# Mutating an antibody Fv against a TonB C-terminal domain

The target is a TonB C-terminal domain-containing protein from Betaproteobacteria.

Target sequence: MVCPTQVKPELPRRALQEGTSGVVRAQARISGGVVKEVTILSGPRVFHAAVRSAMLQYKCVSGADDVIAVQEFEFKIE

Starting heavy (HC) and light (LC) chains, each numbered sequentially: VH: EVQLQQSGAELVKPGASVKLSCTSSGFTFTDYYIQWVKQRPEEGLEWIGRINPSYGSTKYDPKFQGKATITVDTSSNTAYLQLNSLTSEDTALYYCTRGGRFISFVSTYWGQGTLVTVSA VL: DIQMTQSPASLSASVGETVTITCRASGNIITLLSWFQQKQGKSPQLLVYSASNLADGVPSRFSGSGSGTQYSLKINSLQPEDFGTYYCQHSLDFPLTFGGGTKLEIK

The predicted pose of the binder on its target:
């Protein structure tokens, strides 16, 4: 499965201010080349909206059927 | 043109340590997880662990905690697997693999494998 | 931890036959299952991801299916190049365990 256009989640301002790092695992359902649904499987709540927003903007190669994929996002405050 | 080039075969004595390398080309090294897989002769595949090259963060199967250490050198696009306190059960073929850009942990590309033989 | 039980452990079939290999997960893996083919002396190669999606370059005679805890790989019209060992692997959460493998022999 290929998504040539992927959007990086923005680091939430609250996470930057608090120095919060973490790993989010998110499930996407892709249909017709677009992400139709995002389900957060695990990870700090502070990142959930950013991850969901980014994944919903992905542009993927068209397929006949729905594809379920899991992506891991690591956020580290340096 | 994605390549994962692994280091050559190792013949080592019990109790020793060995460090295997996996040098990547044809992709942006820090964009993908690198994973290691063990295969003993005539046995199945065992997932050892994975590393995020951007941060060096790792996860291991509990069976390999203390046995295996995965590291990277991003300046050379190289991942390493160190195996400690070798026994005959560590005699195996070891693969490095690259995950997908989107589906992080699906091993889409595999190295050629490195044979480690632990011989008394 | 999710355990993968793969069956059969070995299978003999003739060219032109259709075969089915199954994997059972010890818990729901929500279609996060891949199939790999390993020919003798070679590295494994990805065949199927997300239960039913063919990897690039994989012939359409291969198909994957399943949901929940039960998954299958079907090979239609078996060809001589299809013999080897097949493995499933889940990608739900760590550790990313493999099935025990199915050795497919062509007779």
């Amino acid at each position: 499965m290929v998504c040539p256009t992927q959007v990086k989640p923005e680091l939430p301002r609250r996470a930057l201010q608090e120095g919060t790092s973490g790993v989010v695992r998110a499930q996407a359902r892709i249909s017709g080349g677009v992400v139709k649904e995002v389900t957060i499987l695990s990870g700090p709540r502070v990142f959930h909206a950013a991850v969901r927003s980014a994944m919903l903007q992905y542009k993927c190669v068209s397929g006949a059927d729905d594809v379920i994929a899991v992506q891991e996002f690591e956020f580290k405050i340096e | 043109e994605v390549q994962l080039q692994q280091s050559g075969a190792e013949l080592v004595k019990p109790g020793a340590s060995v460090k295997l390398s996996c040098t990547s080309s044809g992709f942006t090294f820090t964009d993908y997880y690198i994973q290691w897989v063990k295969q003993r002769p005539e046995e199945g595949l065992e997932w050892i662990g994975r590393i995020n090259p951007s941060y060096g963060s790792t996860k291991y199967d509990p069976k390999f905690q203390g046995k295996a250490t995965i590291t990277v050198d991003t300046s050379s696009n190289t991942a390493y697997l160190q195996l400690n306190s070798l026994t005959s059960e560590d005699t195996a073929l070891y693969y490095c693999t690259r995950g997908g850009r989107f589906i992080s942990f699906v091993s889409t590309y595999w190295g050629q494998g490195t044979l480690v033989t632990v011989s008394a | 931890d999710i355990q993968m039980t793969q069956s059969p452990a070995s299978l003999s079939a003739s060219v032109g036959e259709t075969v089915t290999i199954t994997c059972r997960a010890s818990g729901n893996i929500i279609t996060l299952l891949s199939w790999f083919q390993q020919k003798q002396g070679k590295s494994p190669q990805l065949l199927v991801y997300s239960a039913s999606n063919l990897a690039d370059g994989v012939p359409s005679r291969f198909s994957g299916s399943g949901s929940g805890t039960q998954y299958s790989l079907k090979i239609n019209s078996l060809q001589p190049e299809d013999f080897g060992t097949y493995y499933c692997q889940h990608s739900l959460d760590f550790p990313l365990t493999f099935g025990g493998g199915t050795k497919l022999e062509i007779k």

All structures and binding changes here are computed predictions, unconfirmed by experiment.

## Round 1

What does HC Y33F/Y55L with LC Y49D do to the starting design?

Result: Predicted binding is much weaker. The mutations remove three tyrosines: HC Y33 hydrogen-bonds to target E72, HC Y55 lies against target E74 and K76, and LC Y49 bonds to the backbone of target M1. The variant cannot be placed reliably, and no single loss can be blamed.

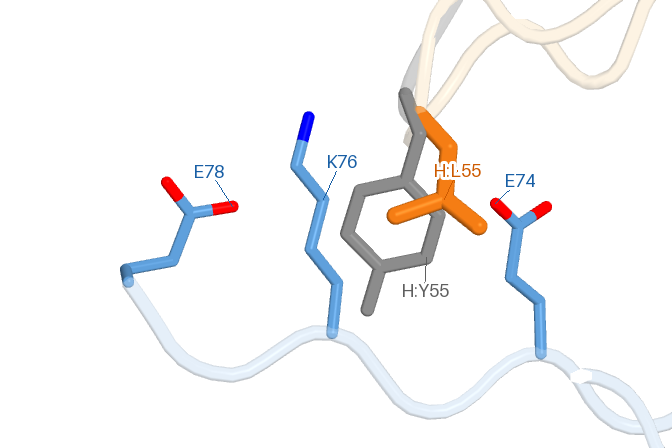
HC Y55L overlaid on the earlier pose near target E74, K76 and E78, with the old side chain gray, the new one orange and target residues blue. Each close-up shows one of several predicted models, with close polar atoms joined by dashes; the discussion ignores those that don't recur across predictions.

## Round 2

How does HC I103F with LC N53Y compare with the start?

Result: The pair is predicted to be neutral and is dropped. HC I103 rests on target A69, whereas F103 only grazes target Q71 and E72. LC Y53 keeps the asparagine's contact with target V67. LC Y49 gains target V2, but hydrogen bonds to the target backbone at M1, I68 and E72 disappear.

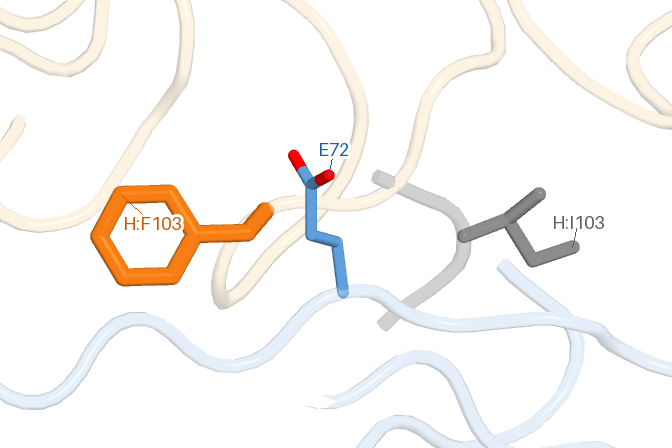
HC I103F near target E72, with the old binder overlaid on the new pose.

## Round 3

What if LC N53Y is paired with HC I34M?

Result: The variant scores level with the start, which stays. Neither residue at HC 34 engages the target consistently. LC Y53 reaches target M1 as well as V67, and HC F102 gains target M55, but lost hydrogen bonds to target E72 and R25 may offset this.

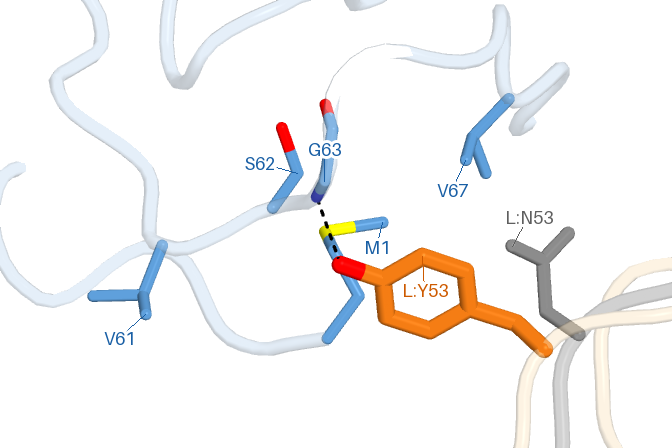
LC N53Y beside target M1, V61 and V67.

## Round 4

What does LC T31M do alone?

Result: It is predicted to be neutral and is set aside. The threonine only brushes target I68 and the methionine finds no lasting partner, so little changes.

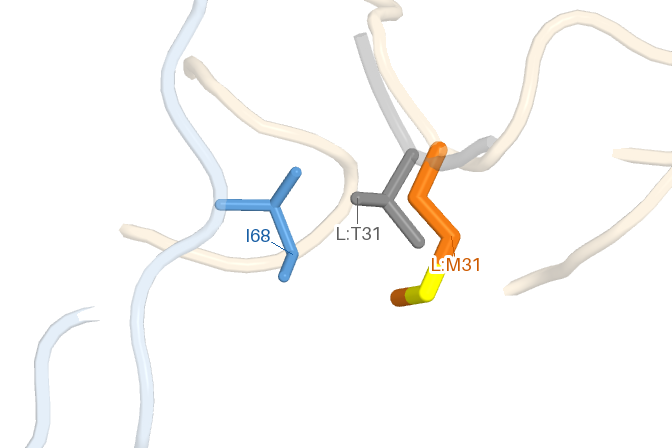
LC T31M near target I68.

## Round 5

How does HC N52V/F102N fare?

Result: This is expected to be a far weaker binder than the start, and its placement is uncertain. HC F102 normally nestles among target M1, C3, I30, Y58 and A69, a largely hydrophobic patch that probably suits a small polar asparagine poorly. Valine also cannot reproduce the hydrogen bond from HC N52 to target E74. Either loss could matter.

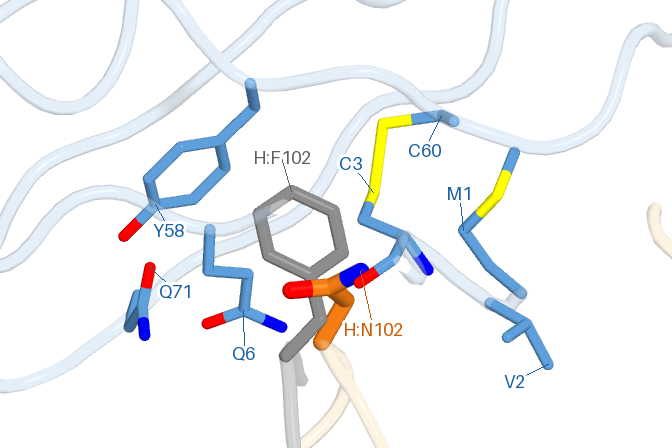
HC F102N overlaid on the earlier pose near target M1, C3 and Y58.

## Round 6

What follows from HC S57N with LC Y49P?

Result: The variant scores far below the start and has no dependable modelled position. HC S57 originally hydrogen-bonds to target E74, and LC Y49 to the backbone of target M1. Asparagine may fit less well than serine, or proline may distort the framework.

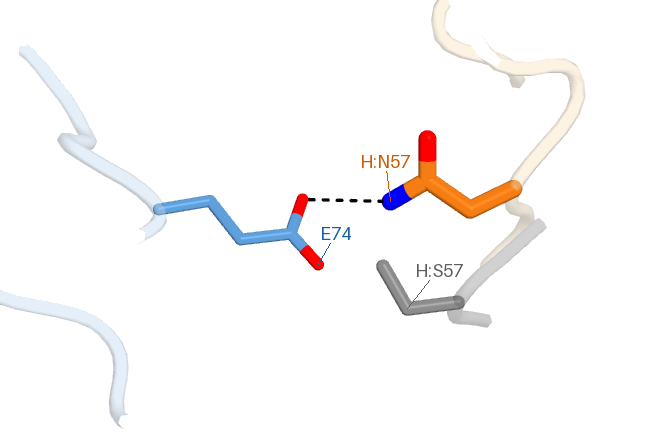
HC S57N beside target E74.

## Round 7

What about HC S104T with LC Y49V/N53Y?

Result: Predicted binding is stronger, making this the best design so far. HC S104 bonds to the backbone of target E72, whereas T104 bonds to that of V70 and touches A69. Neighbouring HC I103 gains a backbone-to-backbone hydrogen bond with target V70. LC V49 gives up target M1, while LC Y53 stays on target V67. A better fit of CDR-H3 along the target strand may explain the gain, but no mutation is isolated.

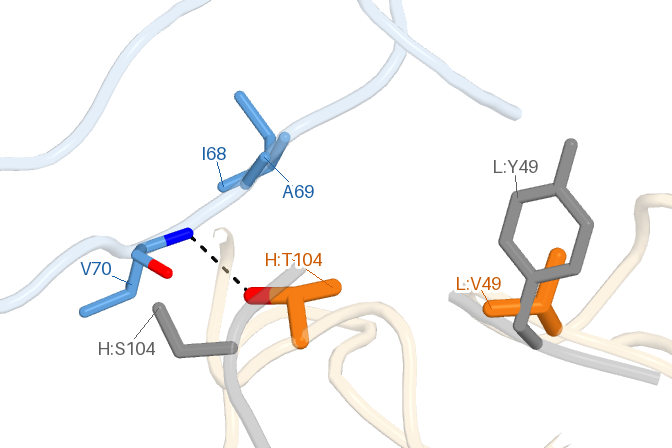
HC S104T and LC Y49V near target I68, A69 and V70, with the old binder overlaid on the new pose.

## Round 8

Building on round 7, what does HC I103F with LC Y53W do?

Result: The pair is computed to be favorable and is kept. HC F103 exchanges the isoleucine's contacts with target V70 for V2, V67 and A69. LC W53 leaves target V67 to cover V2, V61, G63 and A64. Larger rings plausibly suit this nonpolar surface, despite lost hydrogen bonds to target V70. HC F103 sits differently than in round 2, suggesting that its surroundings matter.

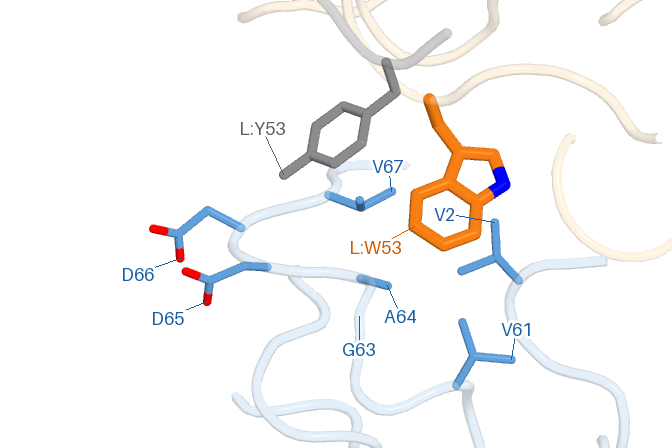
LC Y53W among target V2, V61, G63, A64 and V67.

## Round 9

How does the round 8 design respond to HC Y33S/Y55L?

Result: Predicted binding becomes much weaker, so neither is kept. HC S33 loses the tyrosine's hydrogen bond and packing with target E72. HC L55 retains target E74 and K76 and adds G22 and V23, but HC N52 loses its bond to target E74. The extra packing apparently cannot replace hydrogen bonds to these glutamates.

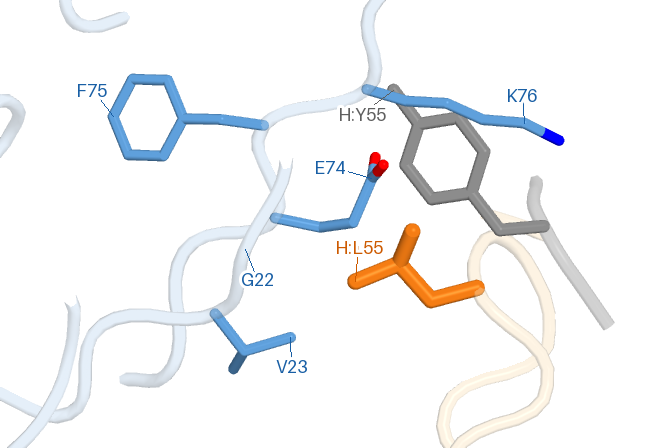
HC Y55L near target G22, V23, E74 and K76.

## Round 10

What is the effect of HC Y55H/F103L with LC L32V?

Result: The variant scores far below the best design so far. HC H55 keeps the tyrosine's partners, but HC L103 loses target V67, and LC V32 loses target I68 and A69, retaining V70. LC W53 also shifts from target G63 and A64 to V67. All three replacements are smaller, so looser packing is a plausible cause.

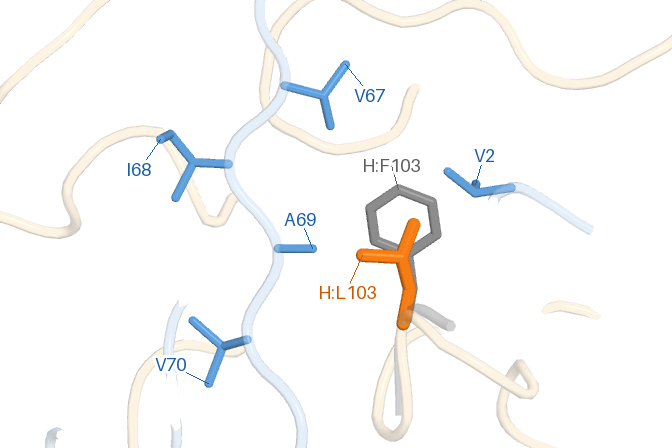
HC F103L near target V2, V67 and A69.

## Round 11

Does HC R101L/F105Y with LC T31I change the prediction?

Result: The combination is predicted to be neutral, so the round 8 design stays. HC L101 preserves a backbone hydrogen bond to target Q71, HC Y105 adds hydrogen bonds to target R25 and E72, and LC I31 settles against target I68. HC F102 loses contact with target Q6 and Q71, perhaps cancelling these gains.

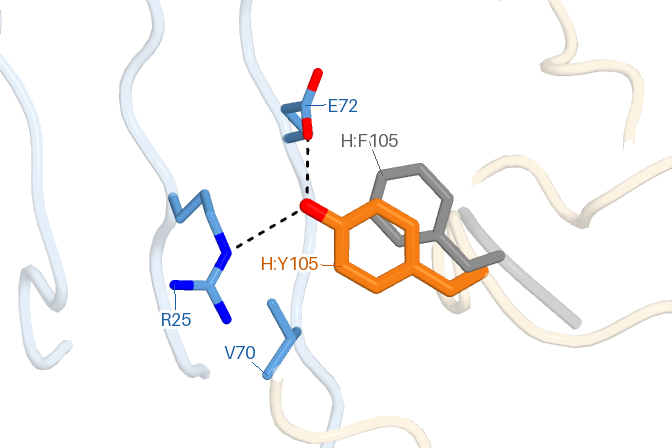
HC F105Y beside target R25, V70 and E72.

## Round 12

Where does LC S50E/W53Y lead?

Result: It is predicted to be strongly deleterious and is discarded, with no trustworthy model of the complex. Beforehand, LC S50 bonds to the backbone of target I68 and LC W53 covers the target loop around G63. Since LC Y53 is tolerated in round 7, suspicion falls on the glutamate, which cannot donate a hydrogen bond as serine does and may repel target D65 and D66.

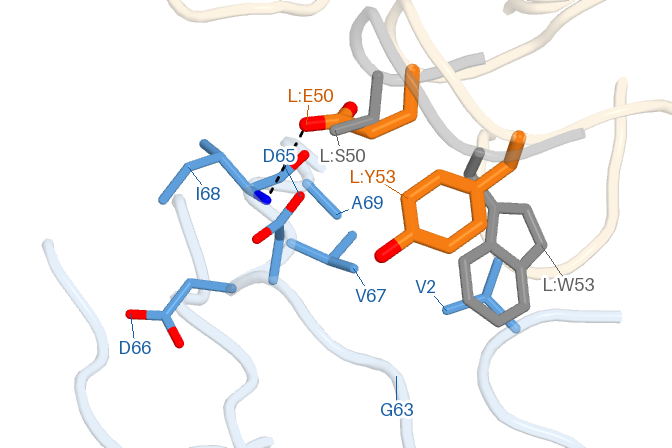
LC S50E/W53Y near target V2, G63, D65, D66 and I68.

## Round 13

What happens with HC S57G alone?

Result: The variant is expected to be a much weaker binder and is rejected. Glycine removes the hydroxyl that bonds to target E74, and HC F102 loses contact with target Q6. This single mutation suggests that the serine's bond matters, though added flexibility could contribute.

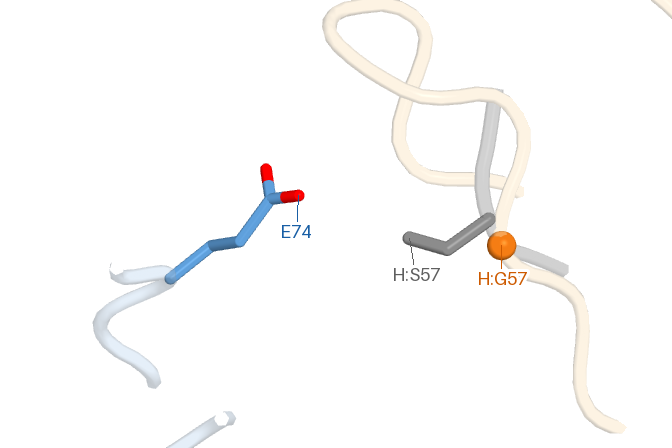
HC S57G beside target E74.

## Round 14

What happens with HC F105Y alone?

Result: It is predicted to be beneficial and is carried forward. The ring stays against target E72 while its new hydroxyl bonds to target R25 and E72, and HC T104 gains a bond to the backbone of that glutamate. A hydroxyl can both donate and accept, which probably suits this charged pair. The accompanying mutations in round 11 apparently mask the benefit.

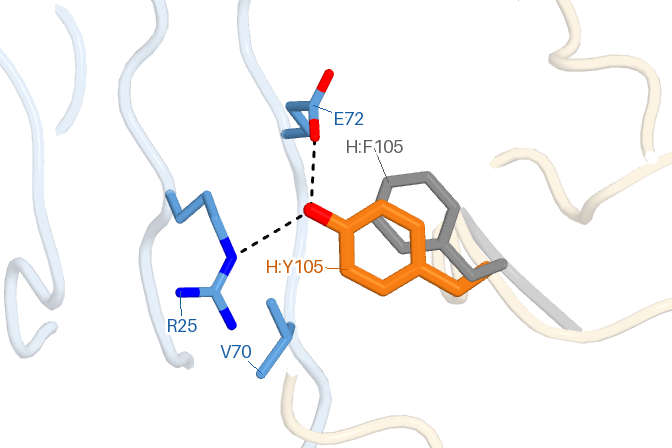
HC F105Y with target R25, V70 and E72.

## Round 15

With HC Y105 in place, how does LC W53Y/F94W fare?

Result: It scores above the best design so far and is kept. LC Y53 retains target V2 and A64, trading V61 and G63 for V67. LC F94 only skims target E72, and W94 makes no persistent contact. HC T104 gains a backbone-to-backbone bond with target V70, but HC Y105 loses its bond to target R25, and LC D93 approaches the like-charged target E72. These mixed contacts do not clearly explain the gain.

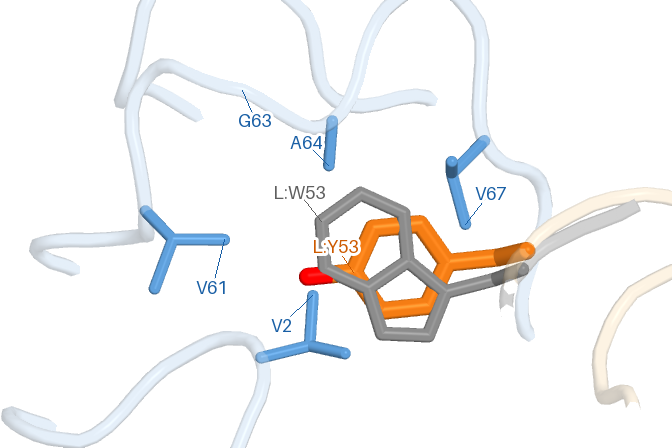
LC W53Y among target V2, V61, G63, A64 and V67.

## What this target wants from a binder

The overall best design comes from round 15 and carries HC I103F/S104T/F105Y with LC Y49V/N53Y/F94W. Its interface is confidently modelled, and its predicted binding is far stronger than the start's.

Final sequence: VH: EVQLQQSGAELVKPGASVKLSCTSSGFTFTDYYIQWVKQRPEEGLEWIGRINPSYGSTKYDPKFQGKATITVDTSSNTAYLQLNSLTSEDTALYYCTRGGRFFTYVSTYWGQGTLVTVSA VL: DIQMTQSPASLSASVGETVTITCRASGNIITLLSWFQQKQGKSPQLLVVSASYLADGVPSRFSGSGSGTQYSLKINSLQPEDFGTYYCQHSLDWPLTFGGGTKLEIK

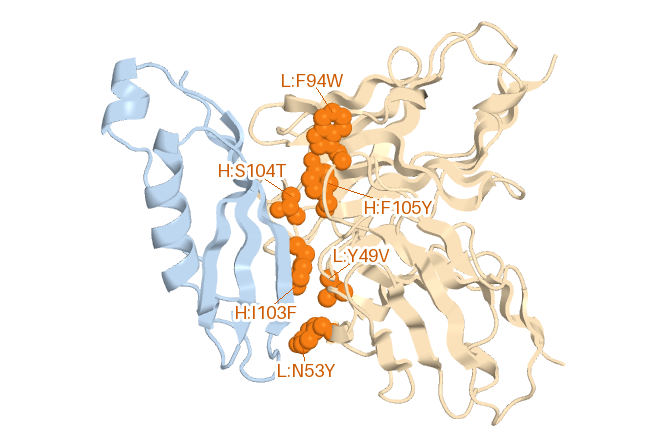
The final complex, with the target pale blue, the binder pale orange and side chains that differ from the start as orange spheres.

The predictions favor polar partners for the target's strand glutamates. Target E72 takes hydrogen bonds from HC Y33 and Y105 and a salt bridge from HC R50. Target E74 bonds to HC N52 and S57, with HC Y55 alongside. Single mutations directly support serine at HC 57 and tyrosine at HC 105.

On the nonpolar surface, the predictions favor bulky side chains: HC F102 near target C3, I30 and Y58, HC F103 and LC Y53 near target V2 and V67, and LC L32 along target I68 to V70. Small polar residues, HC T104 and LC S50, bond to the target backbone. These preferences are less certain because they come from combined mutations.

The predictions disfavor stripping hydrogen-bond donors from around the glutamates, as well as combinations that shrink the hydrophobic side chains, put an acid at LC 49 or 50, or put proline at LC 49.